# A nanobody against the putative acetyltransferase YwnH

Target, putative phosphinothricin acetyltransferase YwnH from Anaeromyxobacter: MRVRRLEPADLDACLDLFAAVCAERRWLATEPPVDRREVRRGWEALLGTGEGTLLLAEAGAGAPPAGLAMLVGRTLPQLGMLVASGSRRQGVGDALVRAAVGWARAAGARELVLHVFPHNTAARALYAKHGFAQTAVLRRAFPRSTGERWDAIRMTKPLRAGGDGG

Starting nanobody: EVQLVESGGGLVQPGGSLRLSCTASGMTKKVPGMGWYRQAPGNQRELAATIRSDGHTWYADSVKGRFTISRDKNTVYLQMNSLKPEDTAVYYCHLYQNISELHLPHYWGQGTQVTVSS

Modelled complex:
């Protein structure tokens, strides 16, 4: 599994992936209909600013995207990620988290922050394995199209200052 | 619905100063960051300075030491000192909202012209 920075040529395929995972209505706060032009403009701005990055996971050159991660901010970056339904449980999440941590360290971040729904037990286990710890519960923070409101768990990973360690 | 109104641009001699301001309205979510981009004729739009809600600032190397960004709630300012002809550009106010993971819309003002010429 290869992880690299998303390039302009990747935008359409990655937007398709984002919309497909949103359509599952289980893992992401955004639900259909997805305003693809708005999301695209935000991703383009992020790629141009140095205030964050987008990372793409792929099995090989020309393969469909297997997963995506976004980091926003340099001091306390927020991490968001998704894995394609057909690519789950194949190490894609591990590869994305490692690359995200690497980017955050290179950017000088002191910690990483993310939010995850309590029912996403696989993602919570993945993040815990990589040194994230629960630091808050945001009660009823995310309205759903059904009228429900879901909690989210904030997880935080401290990052060590200094050099390349093996 | 998000609106950004810039002001403070103009014509100035090299070595002079200008202060840009931008007031934002219509936001429905948190605004973690605001900033200023610039675009010289024939060039791509580039980031000049940002300020986060926690006060952290960032500057492009080309403006560091000469420009100072500051923020008071939903108004962002760019103090530009020791201006050079290469600072000539349209300056765009910018912000983004944190709606959800992977969904972080960015907004831009209409721009204000800064011209530095003798």

The site centres on a hydrophobic pocket formed by target F18, L68, M70, M81 and L82. The binder's CDR3 places L102 there, with a backbone hydrogen bond to target W43, while neighbouring residues reach target L28, T30, E38, V72 and Q78.

All structures and binding effects here are computed, and none has been measured. Numbering runs sequentially along each chain, without an antibody scheme. Mutations are always in the binder, and the parent is the best design so far.

## CDR3 and the CDR2 flank

For H103Y, the predicted call is worse. Binder H103 hydrogen-bonds to target T30 and E38 and rests against V39, whereas the tyrosine variant has no reliable docked structure. The longer phenol probably cannot reproduce the compact imidazole's polar contacts.

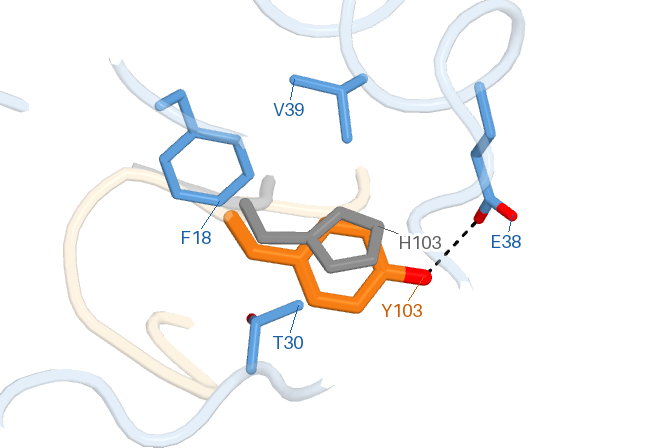
H103Y near target F18, T30, E38 and V39, with the old side chain gray, the new one orange and target residues blue. These views use one predicted model apiece and draw its polar contacts as dashes; the text goes by what most predictions agree on, which may be fewer bonds.

The variant with D54E and N98Y has far higher predicted affinity and becomes the parent. In CDR3, Y98 trades the asparagine's hydrogen bond to target Q78 for packing against F142. In CDR2, E54 grazes target L76, where aspartate had no lasting contact. Binder H56 also gains target L76, and binder L102 and H103 add packing with target W43 and F18, respectively. Aromatic packing is a plausible source of the gain, but the two mutations are not separated.

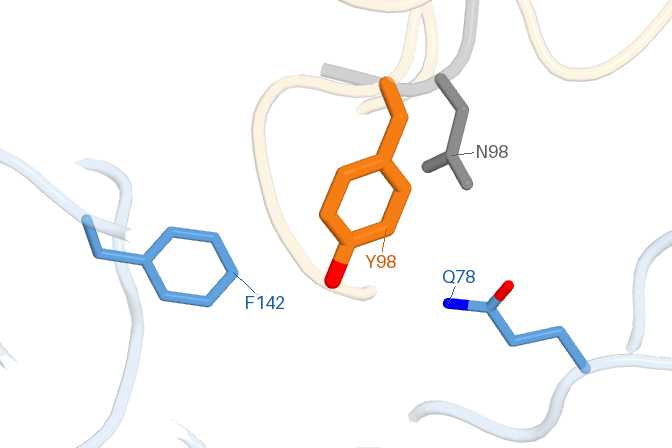
N98Y with target Q78 and F142.

With L102I and Y107D applied, modelled binding is sharply reduced. Binder L102 fills the pocket, Y107 only brushes target E38, and the variant cannot be placed with confidence. Isoleucine's branch near the backbone may fit poorly, or the new aspartate may repel E38.

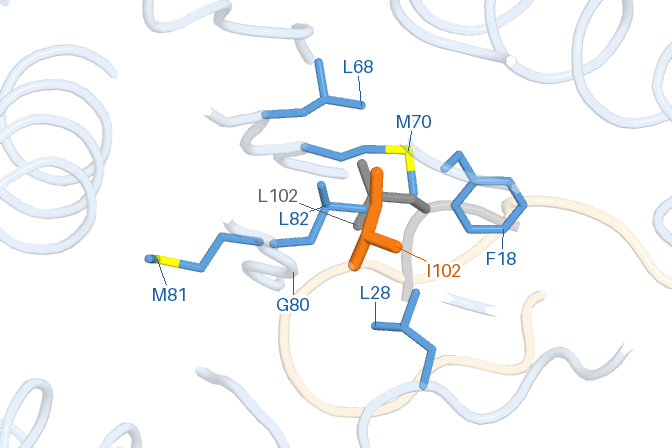
L102I among target F18, L28, L68, M70, G80, M81 and L82.

For W58N with Y96V, the predicted call is far worse, and the docking becomes uncertain. In the parent, CDR3's Y96 lies against target V72, while CDR2's W58 has no persistent target contact. Both mutations remove an aromatic ring, possibly costing packing or loop support.

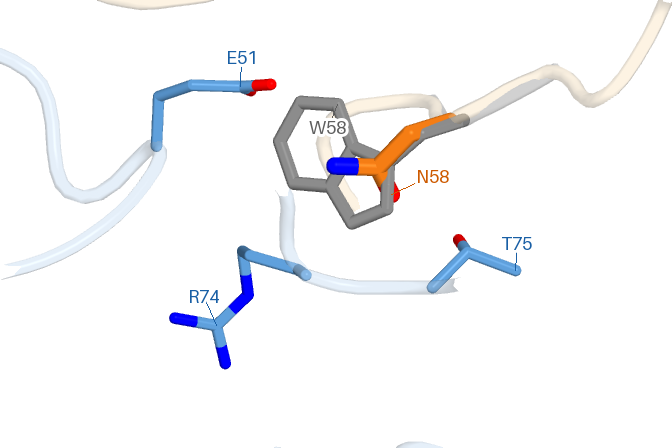
W58N overlaid on the parent's pose, near target E51, R74 and T75.

Pairing Y96F with L102A gives far lower predicted affinity and no dependable complex. Phenylalanine retains the ring that meets target V72 but drops its hydroxyl. Alanine removes most of the side chain that fills the pocket, which seems the greater disturbance, though this pair cannot establish that.

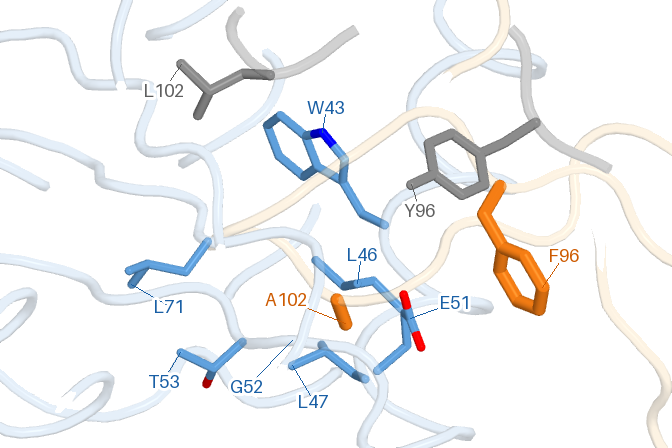
L102A and Y96F overlaid on the parent's pose, with target W43, L46, L47, E51, G52, T53 and L71.

With W58D alone, binding is expected to fall steeply, and no clear binding mode emerges. The parent's contacts do not explain this, since W58 makes no steady one. The tryptophan may support the binder's own structure, which would also fit the W58N variant.

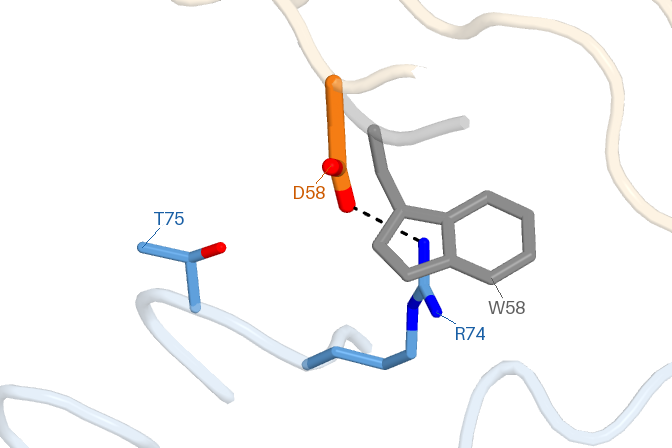
W58D near target R74 and T75.

For T57S with E101F, the predicted call is far worse. Binder T57 in CDR2 has no regular partner, while E101 in CDR3 fits against target L28 and G80. The variant has no trustworthy pose. A rigid ring may crowd a spot that suits a slim, flexible side chain, although T57S could contribute.

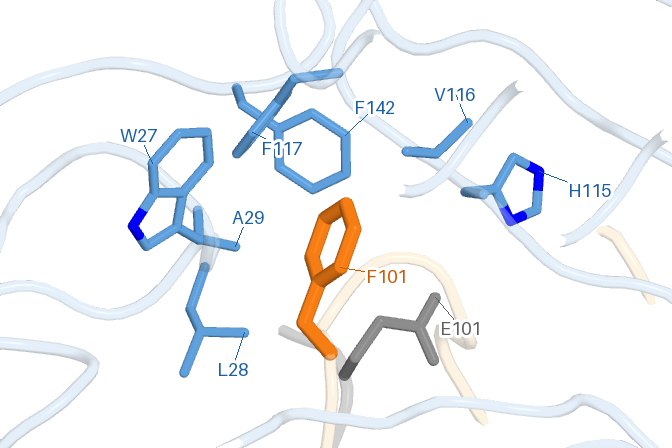
E101F with target W27, L28, A29, H115, V116, F117 and F142.

The variant carrying Y98A and L102M has far lower computed affinity, with its placement unresolved. Alanine removes the ring that meets target F142, and methionine puts an unbranched chain in place of the pocket leucine. Either could be costly, so methionine's own effect remains unknown.

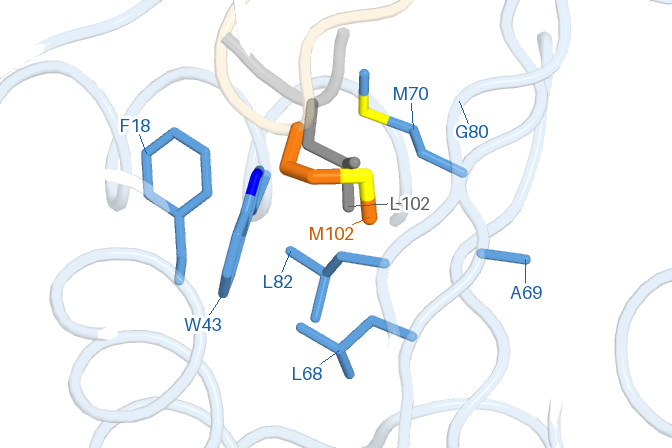
L102M among target F18, W43, L68, A69, M70, G80 and L82.

With R52M and H56Q applied in CDR2, predicted binding is greatly reduced. Binder R52 skims target V72, G73 and L76, and H56 leans on L76. The variant finds no convincing pose. Losing the charge or the ring may matter, but such light contacts explain little.

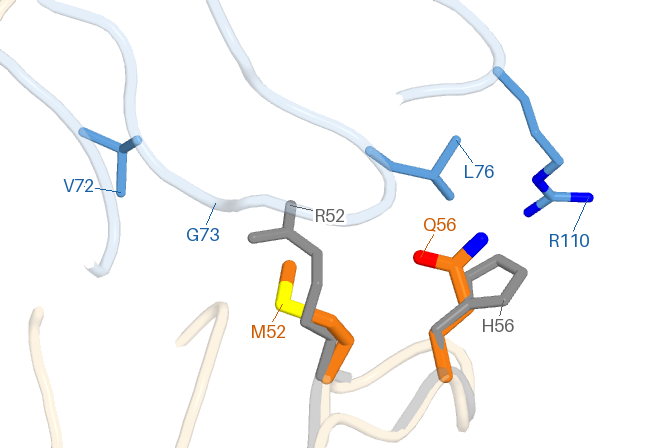
H56Q and R52M overlaid on the parent's pose, near target V72, G73, L76 and R110.

## The pocket and its rim

For R52T with L102W, the predicted call is far worse. The binder docks in a shifted position, with T52 just reaching target R139 and R140. W102 occupies the pocket and adds target L28 and G80, but loses both the packing and the backbone hydrogen bond with W43. Binder S100, E101 and H103 lose packing with target A29, G80 and F18, respectively. The indole may displace the loop, though R52T could share responsibility.

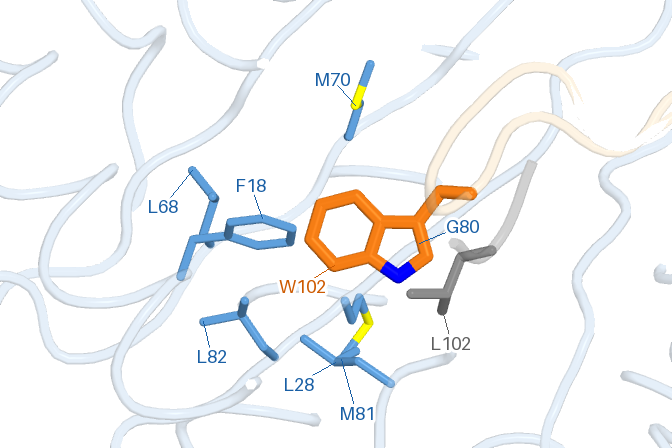
L102W with the parent overlaid on the new pose, among target F18, L28, L68, M70, G80, M81 and L82.

L102A by itself gives far lower predicted affinity and no well-defined complex. Leucine contacts target F18, W43, L68, M70, M81 and L82, a space that a methyl group cannot fill. This isolated change supports L102 as an anchor and could account for the earlier result with Y96F.

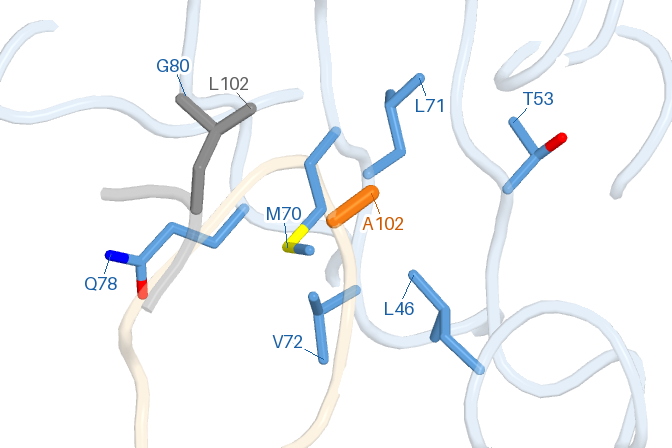
L102A overlaid on the parent's pose, with target L46, T53, M70, L71, V72, Q78 and G80.

With E101W applied, modelled binding drops heavily. The glutamate's fit against target L28 and G80 gives way to an uncertain pose. As with the phenylalanine variant, the pocket rim seems not to accommodate a bulky aromatic, or else it needs the glutamate's polar end.

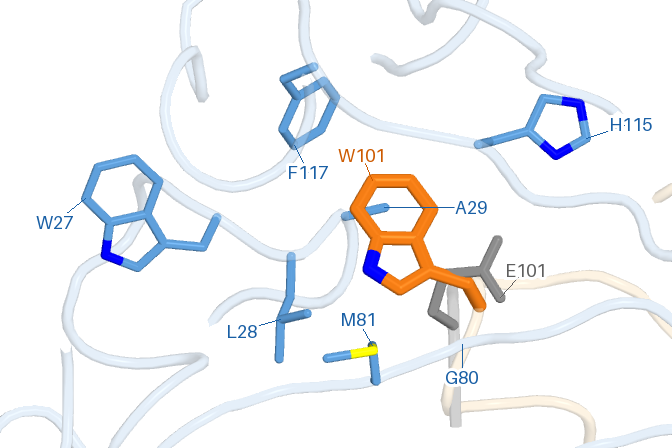
E101W with target W27, L28, A29, G80, M81, H115 and F117.

## CDR1 and the surrounding strands

For K30F, the predicted call is far better, and this variant becomes the parent. The CDR1 lysine has no stable contact, whereas F30 nestles against target H115, L138 and F142, a largely nonpolar patch that plausibly suits a ring. The pose shifts: binder K29 reaches target P143, and binder R52 packs against target L76 and forms a salt bridge with E111. Binder H56, S100 and L102 give up packing with target L76, A29 and W43, respectively.

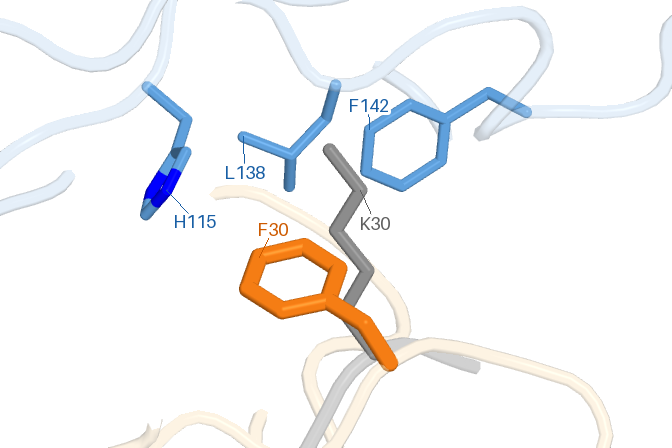
K30F with the parent overlaid on the new pose, beside target H115, L138 and F142.

Variant H56G has far lower predicted affinity. In the current parent, binder H56 lies against target E111 and hydrogen-bonds to it, and glycine does neither. Binder L102 regains packing with target W43 but loses A69, K29 leaves target P143, and E101 loses a hydrogen bond to the backbone of target A29. The histidine therefore seems to help position the whole binder, although glycine may also loosen CDR2.

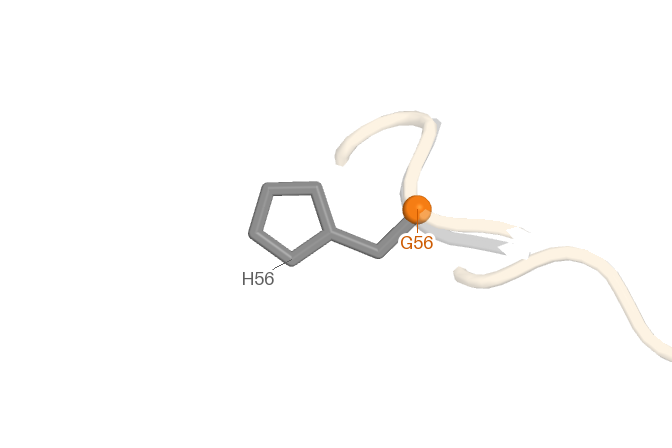
H56G with the parent overlaid on the new pose and no target residue close enough to draw.

With G33I and L104V applied, predicted binding is enhanced, and both mutations are kept. In CDR1, I33 lightly touches target V72, G73, L76 and Q78, where glycine had no steady contact. In CDR3, V104 keeps target V72 but releases Q78. Binder R52 now hydrogen-bonds to Q78, loses its salt bridge with target E111 and approaches the like-charged R154. Binder Y96 adds target G73. The pair may redistribute bulk favourably around V72, but neither mutation is tested alone.

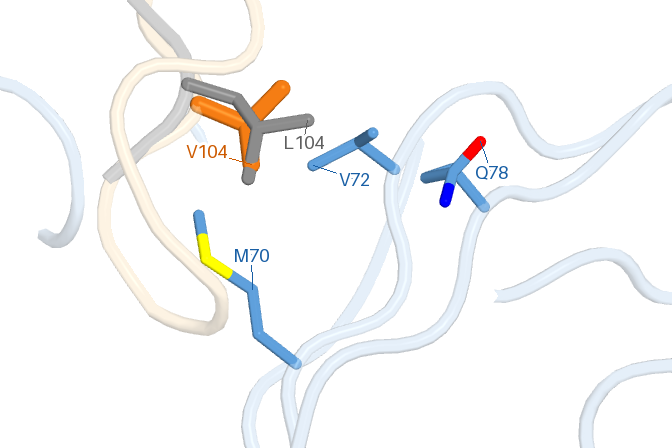
L104V with target M70, V72 and Q78.

## The assembled interface

The best design overall carries K30F, G33I, D54E, N98Y and L104V. It has a confidently modelled interface and is predicted to bind far better than the start.

Final nanobody: EVQLVESGGGLVQPGGSLRLSCTASGMTKFVPIMGWYRQAPGNQRELAATIRSEGHTWYADSVKGRFTISRDKNTVYLQMNSLKPEDTAVYYCHLYQYISELHVPHYWGQGTQVTVSS

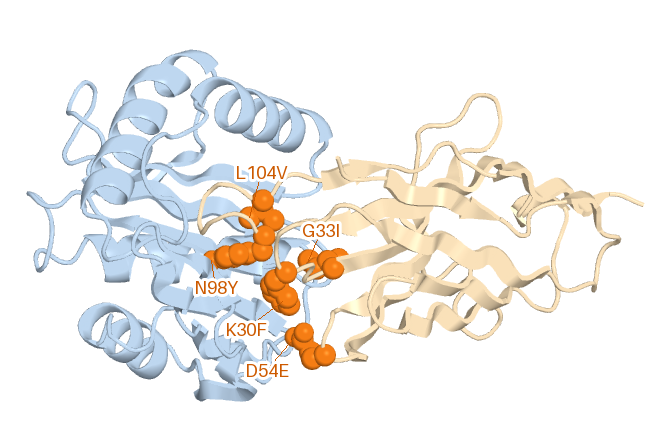
The final complex, with the target pale blue, the binder pale orange and side chains that differ from the start as orange spheres.

## What the target favours

The predictions favour leucine at binder 102, filling the pocket around target F18, L68, M70, M81 and L82 while its backbone bonds to W43. Beside it, they favour a slim glutamate at 101 against target L28 and G80, and histidine at 103 next to target E38 and V39.

Aromatics are favoured on the flank, with binder F30 on target H115 and L138, and binder Y98 on target F142 and Q78. Around target V72, the preferred combination is binder Y96, I33 and V104. Support for the choices at 33, 96, 98 and 104 comes from paired mutations.

In CDR2, the models favour H56 bonding to target E111, and W58, which ends up against target T75 and L76. The final model also has binder R52 bonding to target Q78 and binder E54 forming a salt bridge with target R154, although each sits near a like charge.

The predictions argue against shrinking 102, placing large aromatics at 101 or 103, removing the side chain at 56, or putting aspartate at 58. Isoleucine, methionine and tryptophan at 102 appear only alongside other mutations, and none of those variants offers a reason to leave leucine.